# Fitting a helical minibinder to the loops of a CENP-V/GFA protein

How does a small helical protein grip a surface made largely of loops? Our site, on a CENP-V/GFA domain-containing protein from Sistotremastrum, mixed exposed hydrophobic side chains with backbone groups and charges. A binder had to cover the greasy parts without stranding the polar ones. Every structure and outcome here was inferred by computation, and none was observed in an experiment.

The target, possibly one domain of the protein: MPITGTCLCEQIRLTVDLDQLPETSACFCSNCKKAGSTPMSVVMRTPREKVTIDGKPNVYPDITTTSGVIMDRLFCGNCGSPVLSRTPLDPNHYYLKAAFFDHPIPQPTKIDFEHRKEPWVHYDIGTSASVAHL

The 68-residue starting binder: GKDSEAALLLKEGFAEMYENVLKKNKGDEEAAKKEAKSKIDEYVDDFYDDYSDAQKKVQKKFLEFLDQ

Folding the sequences together gives this model.
Amino acid sequence: MPITGTCLCEQIRLTVDLDQLPETSACFCSNCKKAGSTPMSVVMRTPREKVTIDGKPNVYPDITTTSGVIMDRLFCGNCGSPVLSRTPLDPNHYYLKAAFFDHPIPQPTKIDFEHRKEPWVHYDIGTSASVAHL
Amino acid sequence: GKDSEAALLLKEGFAEMYENVLKKNKGDEEAAKKEAKSKIDEYVDDFYDDYSDAQKKVQKKFLEFLDQ
Repeated sequence: MPITGTCLCEQIRLTVDLDQLPETSACFCSNCKKAGSTPMSVVMRTPREKVTIDGKPNVYPDITTTSGVIMDRLFCGNCGSPVLSRTPLDPNHYYLKAAFFDHPIPQPTKIDFEHRKEPWVHYDIGTSASVAHL
Repeated sequence: GKDSEAALLLKEGFAEMYENVLKKNKGDEEAAKKEAKSKIDEYVDDFYDDYSDAQKKVQKKFLEFLDQ
């Protein structure tokens, strides 16, 4: 049964053709904090072929990334809800915002930019930290 | 298909990376190629195993360009 989520105004819908949500990653980079107005972004790296996007998200081409390559940040232009991000350097996957879905968020198994974590944020990580320089 | 679209996206991404690194290095191609190779090395372990054969060829050709 596919898993779905919508933005606050329901104009954007994501459908993931998987039986359960993928593992999540937590990212503490400053761009993720700004893009989501959050101390920590939780994302699901999901094959693009498994994701259907209904509606027309706005696209912000973020050029301030460490890699020097654009990270597109998709969001709803009406209600502002963050939707997903994508980069040509990872061309087979989207990074879906886990909070977009009406589903319990799976425990993160990877952490990016841990040195930028706020000292009052505490988390429980299952297996290993992932390092991504996007 | 989707595989050829993804390979084209990757090729455009490598070209974009090089252009931005070249600008950062004020047109110094030797310095830019060194920095671009370092950035590729940072990403190889994270994404390479998920690349298709076509995408691996794109990376190989880009690395060959950086070694000129």

The binder's first helix lay across target Val69, Ile70 and the loop from Pro88 to Pro91. Its second helix reached target Ser67, Leu89 and Arg45. Each step mutated the best design so far, the parent, and was judged against it.

## Step 1: M17I+D50S

Given M17I+D50S, the model expected greatly diminished binding. Binder Met17 had rested on target Val69, while binder Asp50 formed a salt bridge with Arg45. Isoleucine branches near the backbone, and serine has no charge. The variant could not be placed reliably, so neither mutation could be singled out, and the parent stayed.

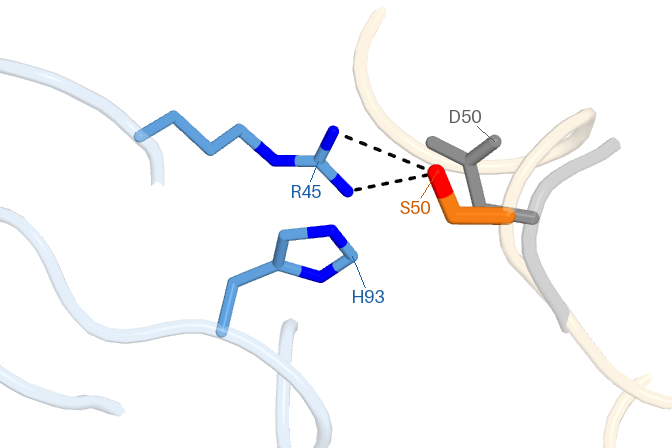
D50S near target Arg45 and His93, with the old side chain gray, the new one orange and target residues blue. The close-ups each come from a single predicted structure, whose polar contacts are dashed; some don't hold up in repeat predictions, and the text doesn't count them.

## Step 2: L9E+M17I+Y43F

The L9E+M17I+Y43F variant was predicted to bind less strongly. Binder Leu9 had covered target Pro88 and Pro91, which offer a glutamate little. Y43F removed the hydroxyl that bonded to target Ser67, and the residue against Val69 changed too. Without a trustworthy complex, these remained possible causes only.

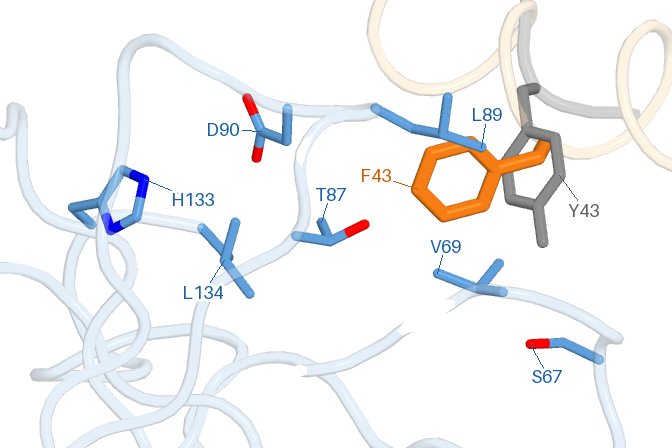
Y43F beside target Ser67 and Leu89.

## Step 3: N20T+D46I

The predicted outcome for N20T+D46I, relative to the parent, was a loss. Binder Asn20 had hydrogen-bonded to the backbone of target Gly68, perhaps too far for the shorter threonine. Binder Asp46 had no lasting contact to lose. The variant's placement was uncertain.

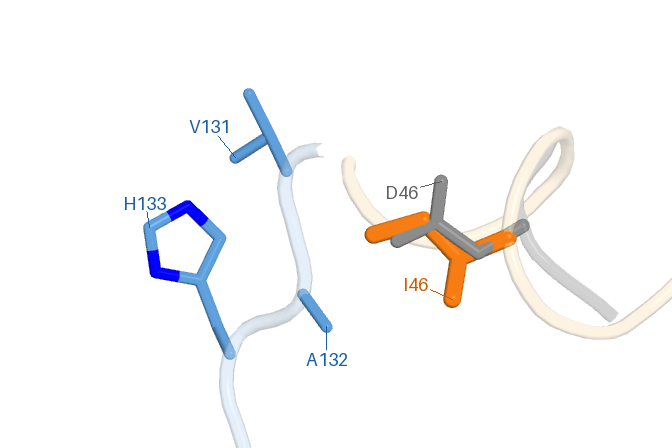
D46I near target Val131, Ala132 and His133, overlaid on the parent's pose.

## Step 4: A6L+M17W+F47Y

With A6L+M17W+F47Y, the model expected much weaker binding. All three side chains grew: binder Ala6 at the edge of target Pro91, Met17 against Val69, and Phe47 against Leu89 and Asp90. Crowding was plausible, though no dependable structure showed it.

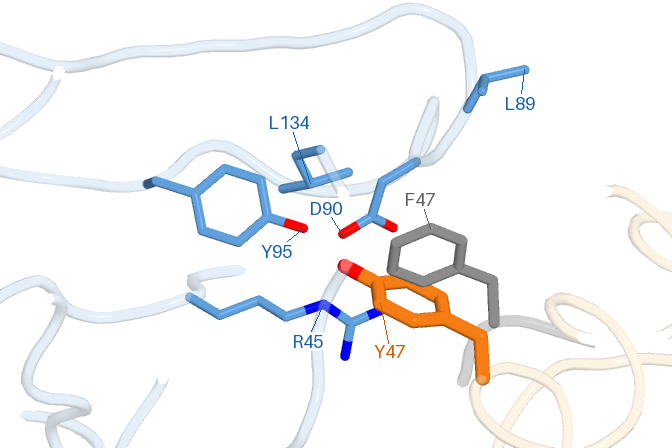
F47Y near target Leu89 and Asp90, overlaid on the parent's pose.

## Step 5: Y43H+D45E

The Y43H+D45E variant was expected to bind more weakly, and its position was unresolved. Binder Tyr43 had bonded to target Ser67 and leaned on Leu89, a double role that the smaller histidine might not fill. Binder Asp45 had made no regular contact.

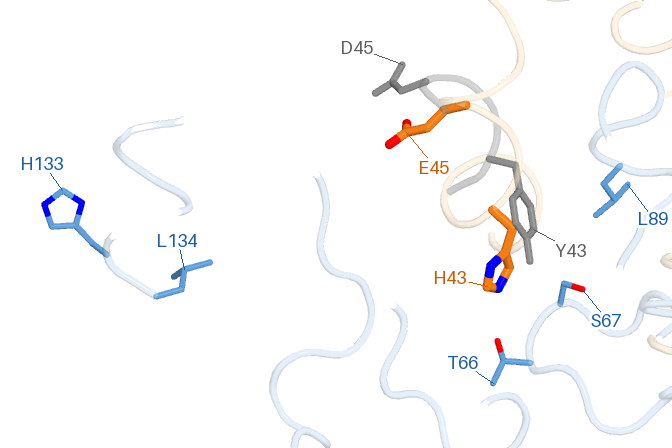
Y43H+D45E with target Thr66, Ser67 and Leu89.

## Step 6: A6Q+Y51E

For A6Q+Y51E, the computed outcome was a large loss. Binder Tyr51, in the loop after the second helix, had hydrogen-bonded to the backbone of target Leu89. Glutamate cannot normally donate such a bond, and glutamine added bulk where binder Ala6 had grazed Pro91. No convincing complex emerged.

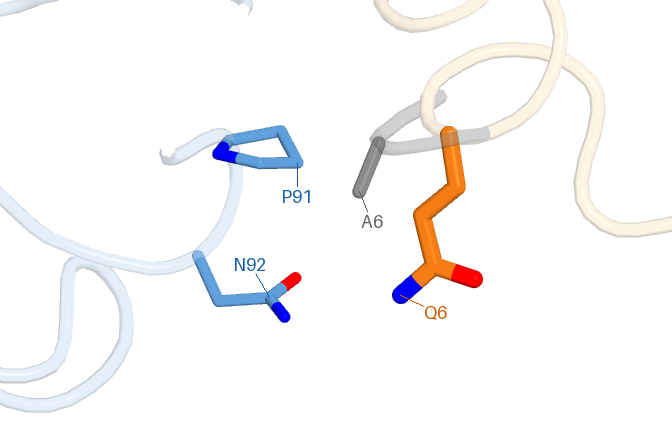
A6Q near target Pro91 and Asn92, overlaid on the parent's pose.

## Step 7: F14I+F47I+D50Q

Given F14I+F47I+D50Q, the model expected sharply reduced binding and could not settle on a placement. Binder Phe14 and Phe47 had both pressed against target Leu89, and isoleucines might have left it poorly covered. D50Q also removed the charge facing target Arg45.

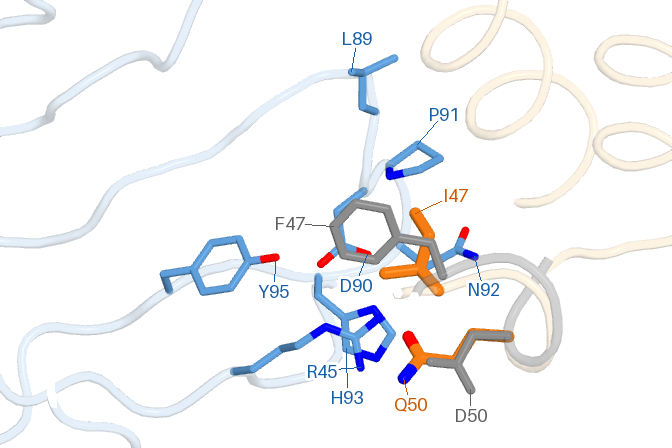
F47I+D50Q near target Arg45, Leu89 and Asp90, overlaid on the parent's pose.

## Step 8: L9Y+E16M+D50S

The L9Y+E16M+D50S variant was predicted to bind more strongly, and it became the parent. Binder Tyr9 kept leucine's contacts with target Pro88 and Pro91 and extended to Thr87. Binder Met16 covered Val69 as well as Ile70, a hydrophobic pair that plausibly suited it better than glutamate. Binder Ser50 traded the Arg45 salt bridge for a hydrogen bond and kept its backbone bond to Asn92, so the bridge appeared dispensable.

Elsewhere, binder Tyr43 now bonded to target Thr66, and Tyr51 met Pro91. The three mutations shared the credit.

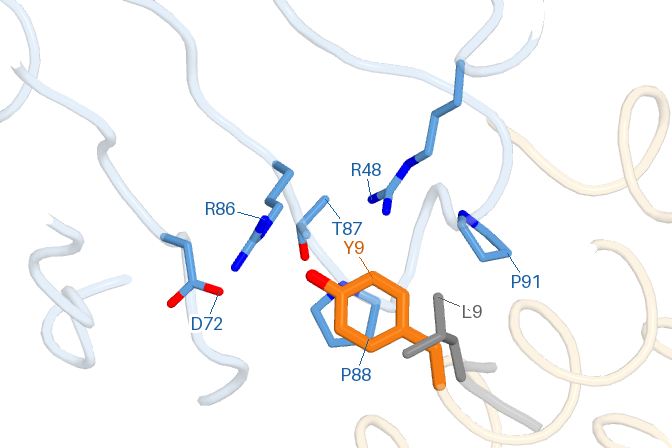
L9Y beside target Thr87, Pro88 and Pro91.

## Step 9: N20A+Y43F+Y51I

Against this parent, N20A+Y43F+Y51I brought a large predicted loss. The mutations stripped the binder groups that had hydrogen-bonded to target Gly68, Thr66 and Leu89, respectively. Such bonds help fix orientation, which might explain why the variant had no well-defined position.

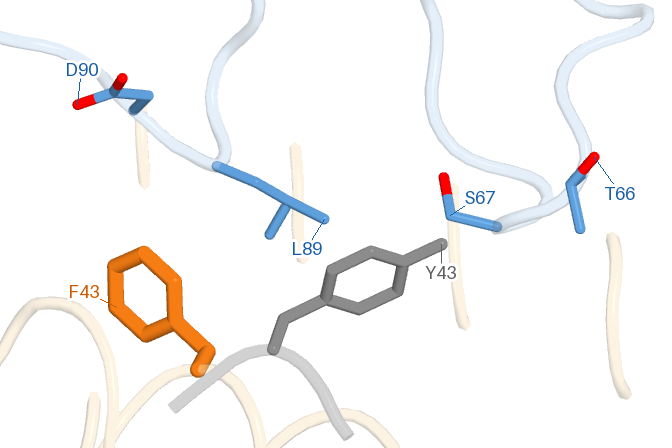
Y43F near target Thr66 and Ser67.

## Step 10: Y9Q+L10F+Y51M

With Y9Q+L10F+Y51M, the model expected greatly diminished binding. Binder Tyr9 and Tyr51 had both laid their rings against target Pro91, and proline pairs well with aromatic faces. Both rings went, while binder Leu10 grew beside Leu89 and Pro91. The complex was too uncertain to separate these effects.

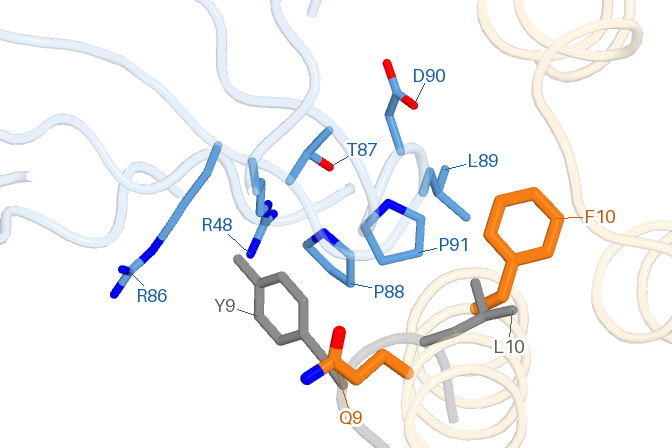
Y9Q+L10F along the target stretch from Thr87 to Pro91.

## Step 11: V21A+V44T

The V21A+V44T variant was expected to bind about as strongly as the parent, which was retained. Neither binder position held a persistent target contact before or after. Binder Lys39 slipped off target Ser67, apparently at little cost.

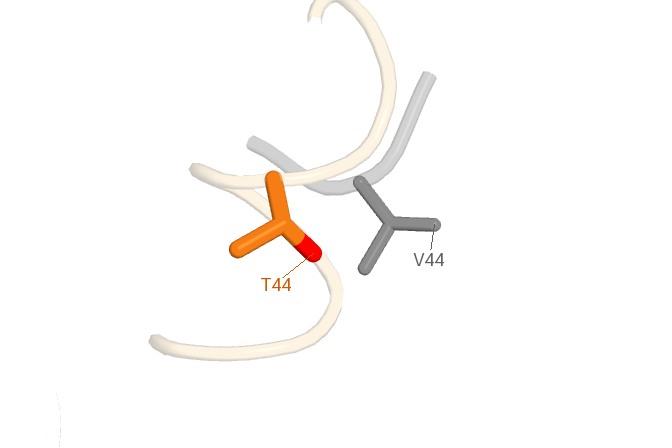
V44T, with no target residue close enough to draw.

## Step 12: A6V+M17F+Y51F

The modelled outcome for A6V+M17F+Y51F was a large loss. Binder Val6 still touched target Pro91, and Phe17 added Gly68 to methionine's contacts with Val69 and Leu89. Binder Phe51 stayed on Pro91 but, lacking a hydroxyl, lost the bond to Leu89's backbone.

Binder Lys39 and Tyr43 also released target Thr66, although Lys24 picked up its backbone. The extra packing seemed not to repay the lost hydrogen bonds.

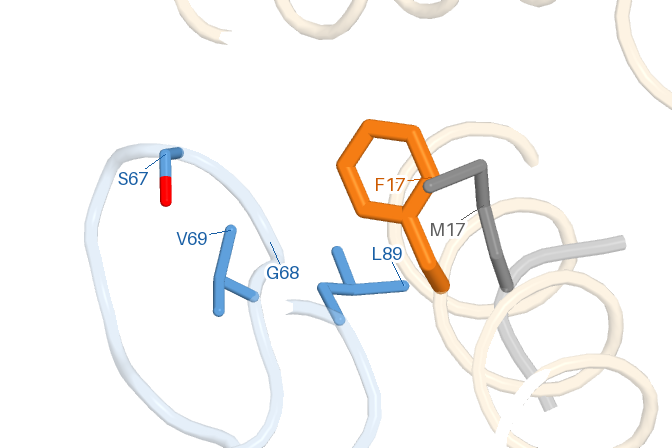
M17F beside target Gly68, Val69 and Leu89.

## Step 13: L10M+S50Y+Y51I

Given L10M+S50Y+Y51I, the model expected much poorer binding and gave no credible placement. Binder Tyr51 again lost its means of bonding to target Leu89. A bulky ring replaced binder Ser50 beside Arg45, and flexible methionine replaced Leu10 against Leu89 and Pro91. Any of these could have unsettled the grip on this loop.

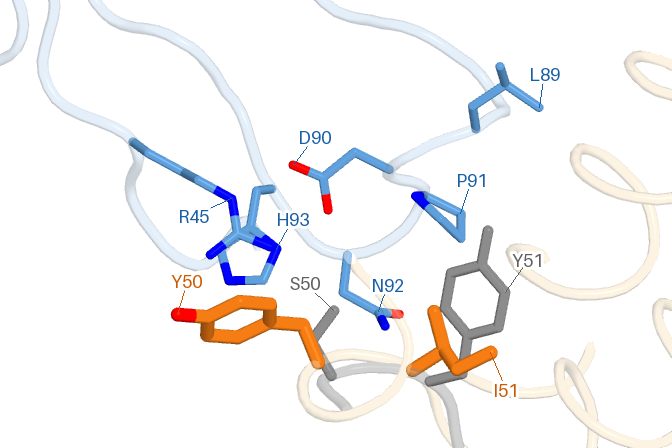
S50Y+Y51I near target Arg45, Leu89 and Pro91, overlaid on the parent's pose.

## Step 14: Y9W+Y43L+F47N

The Y9W+Y43L+F47N variant was predicted to bind less strongly. Binder Trp9 kept tyrosine's contacts and reached target Arg86. Binder Leu43, however, gave up Thr66 and Ser67 and only brushed Leu89, while Asn47 exchanged packing against Leu89 for a bond to its backbone. Binder Asn20 and Lys39 lost their backbone bonds to Gly68 and Thr66, suggesting that this side of the interface had loosened.

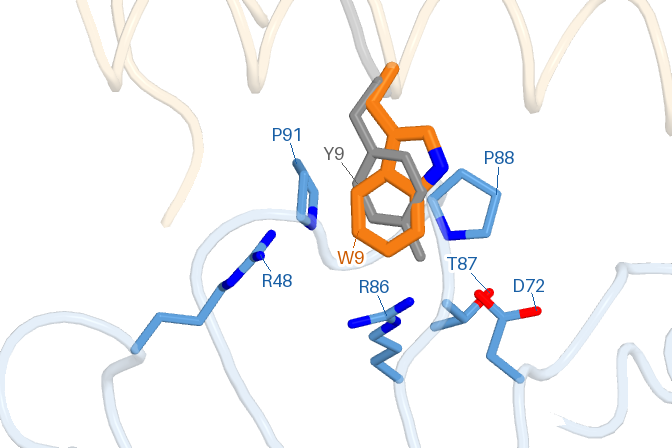
Y9W near target Arg86, Thr87, Pro88 and Pro91.

## Step 15: G1N+M17I+N20K

For G1N+M17I+N20K, the predicted outcome was a gain, and the variant became the parent. Binder Ile17 preserved methionine's contacts with target Val69 and Leu89. The long Lys20 lay along Gly68 and bonded to the backbone of Thr66, which binder Lys39 and Tyr43 both released. Binder Asn1 stayed clear of the target, while Glu5 gained a salt bridge with Arg48.

No mutation was isolated. Still, M17I and D50S, paired in step 1, were now both carried forward, so their effects probably depended on context.

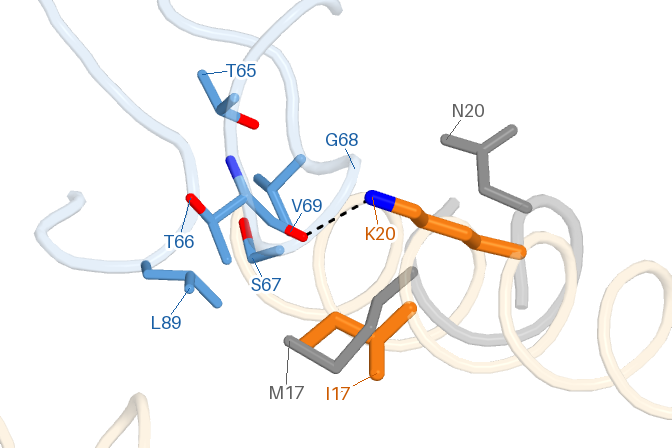
M17I+N20K with target Thr66, Gly68, Val69 and Leu89.

## Step 16: G13E+Y43M

With G13E+Y43M, the model expected far weaker binding and found no reliable arrangement. Binder Gly13 had sat just within reach of target Val69, Pro88 and Leu89, where glutamate would probably force bulk and charge into a hydrophobic gap. Y43M also removed the ring resting on target Ser67.

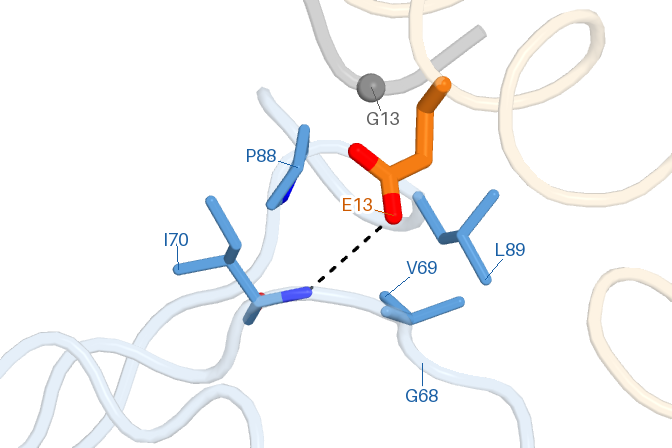
G13E facing target Val69, Pro88 and Leu89.

## Step 17: Y9F+L10I+M16K

The Y9F+L10I+M16K variant was predicted to bind much less strongly. In the parent, binder Tyr9 hydrogen-bonded to target Asp72, which phenylalanine cannot do. Binder Lys16 would bring charge to Val69 and Ile70, and Ile10 would present a different shape to Leu89. An uncertain complex left their shares unknown.

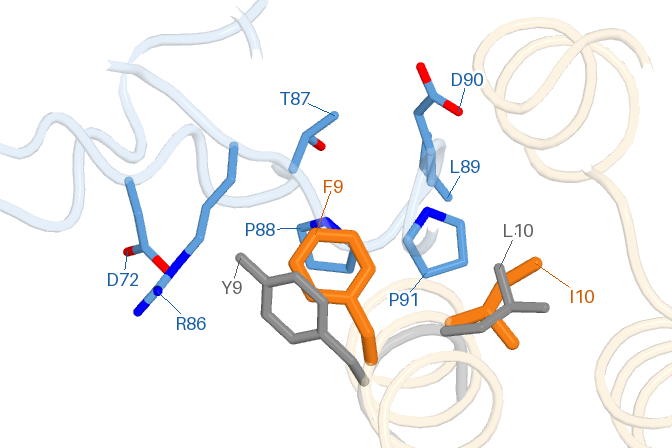
Y9F+L10I near target Asp72, Pro88 and Leu89, overlaid on the parent's pose.

## Step 18: K26G+V44T

The computed outcome for K26G+V44T was a gain, and both mutations were kept. Binder position 26, in a loop, had no stable target contact either way, and Thr44 only skimmed target Leu89. These contacts did not explain the result. V44T had been part of a wash in step 11, so glycine perhaps eased the binder's turn, but it was never tried alone.

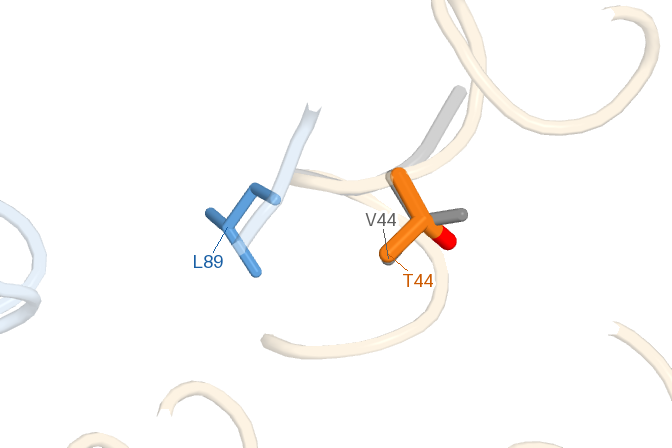
V44T near target Leu89.

## What the predictions favored

The design from step 18 was the best overall, with a confidently modelled interface and far better predicted binding than the start. It carried G1N+L9Y+E16M+M17I+N20K+K26G+V44T+D50S.

Its sequence: NKDSEAALYLKEGFAMIYEKVLKKNGGDEEAAKKEAKSKIDEYTDDFYDSYSDAQKKVQKKFLEFLDQ

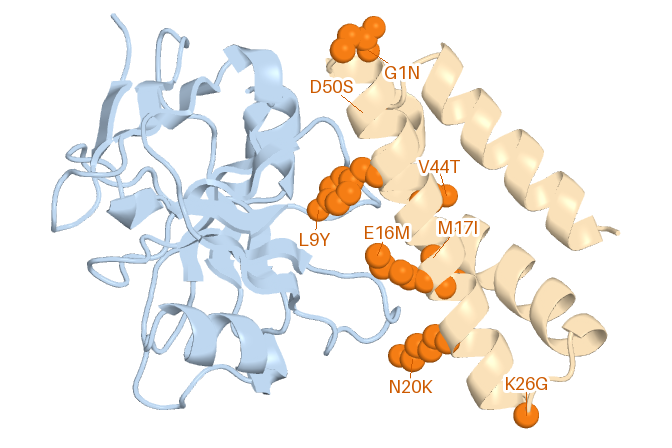
The whole final complex, with the target pale blue, the binder pale orange and side chains that differ from the start as orange spheres.

The predictions favored hydrophobic cover for target Leu89, from binder Phe14, Ile17 and Phe47, and for Val69 and Ile70, from a residue such as Met16. They also favored rings that could hydrogen-bond. Binder Tyr9 spanned target Arg86 to Pro91 and bonded to Asp72 and Arg86's backbone, while Tyr51 met Pro91 and Leu89's backbone. Binder Tyr43 rested on Ser67.

Around this core, the favored design used polar groups: binder Lys20 to target Thr66's backbone, Glu5 to Arg48 and Arg86, and both Gln55 and the backbone of Ser50 to Asn92. A salt bridge to Arg45 appeared unnecessary.

The predictions argued against replacing binder Tyr43, Phe47 or Tyr51, against bulk at positions 6, 13 and 17, and against charge facing the hydrophobic patches. Because mutations always came in groups, each warning was an inference. On the whole, the modelled target favored a binder that closely covered its exposed leucine and prolines while hydrogen-bonding to the loop backbone around them.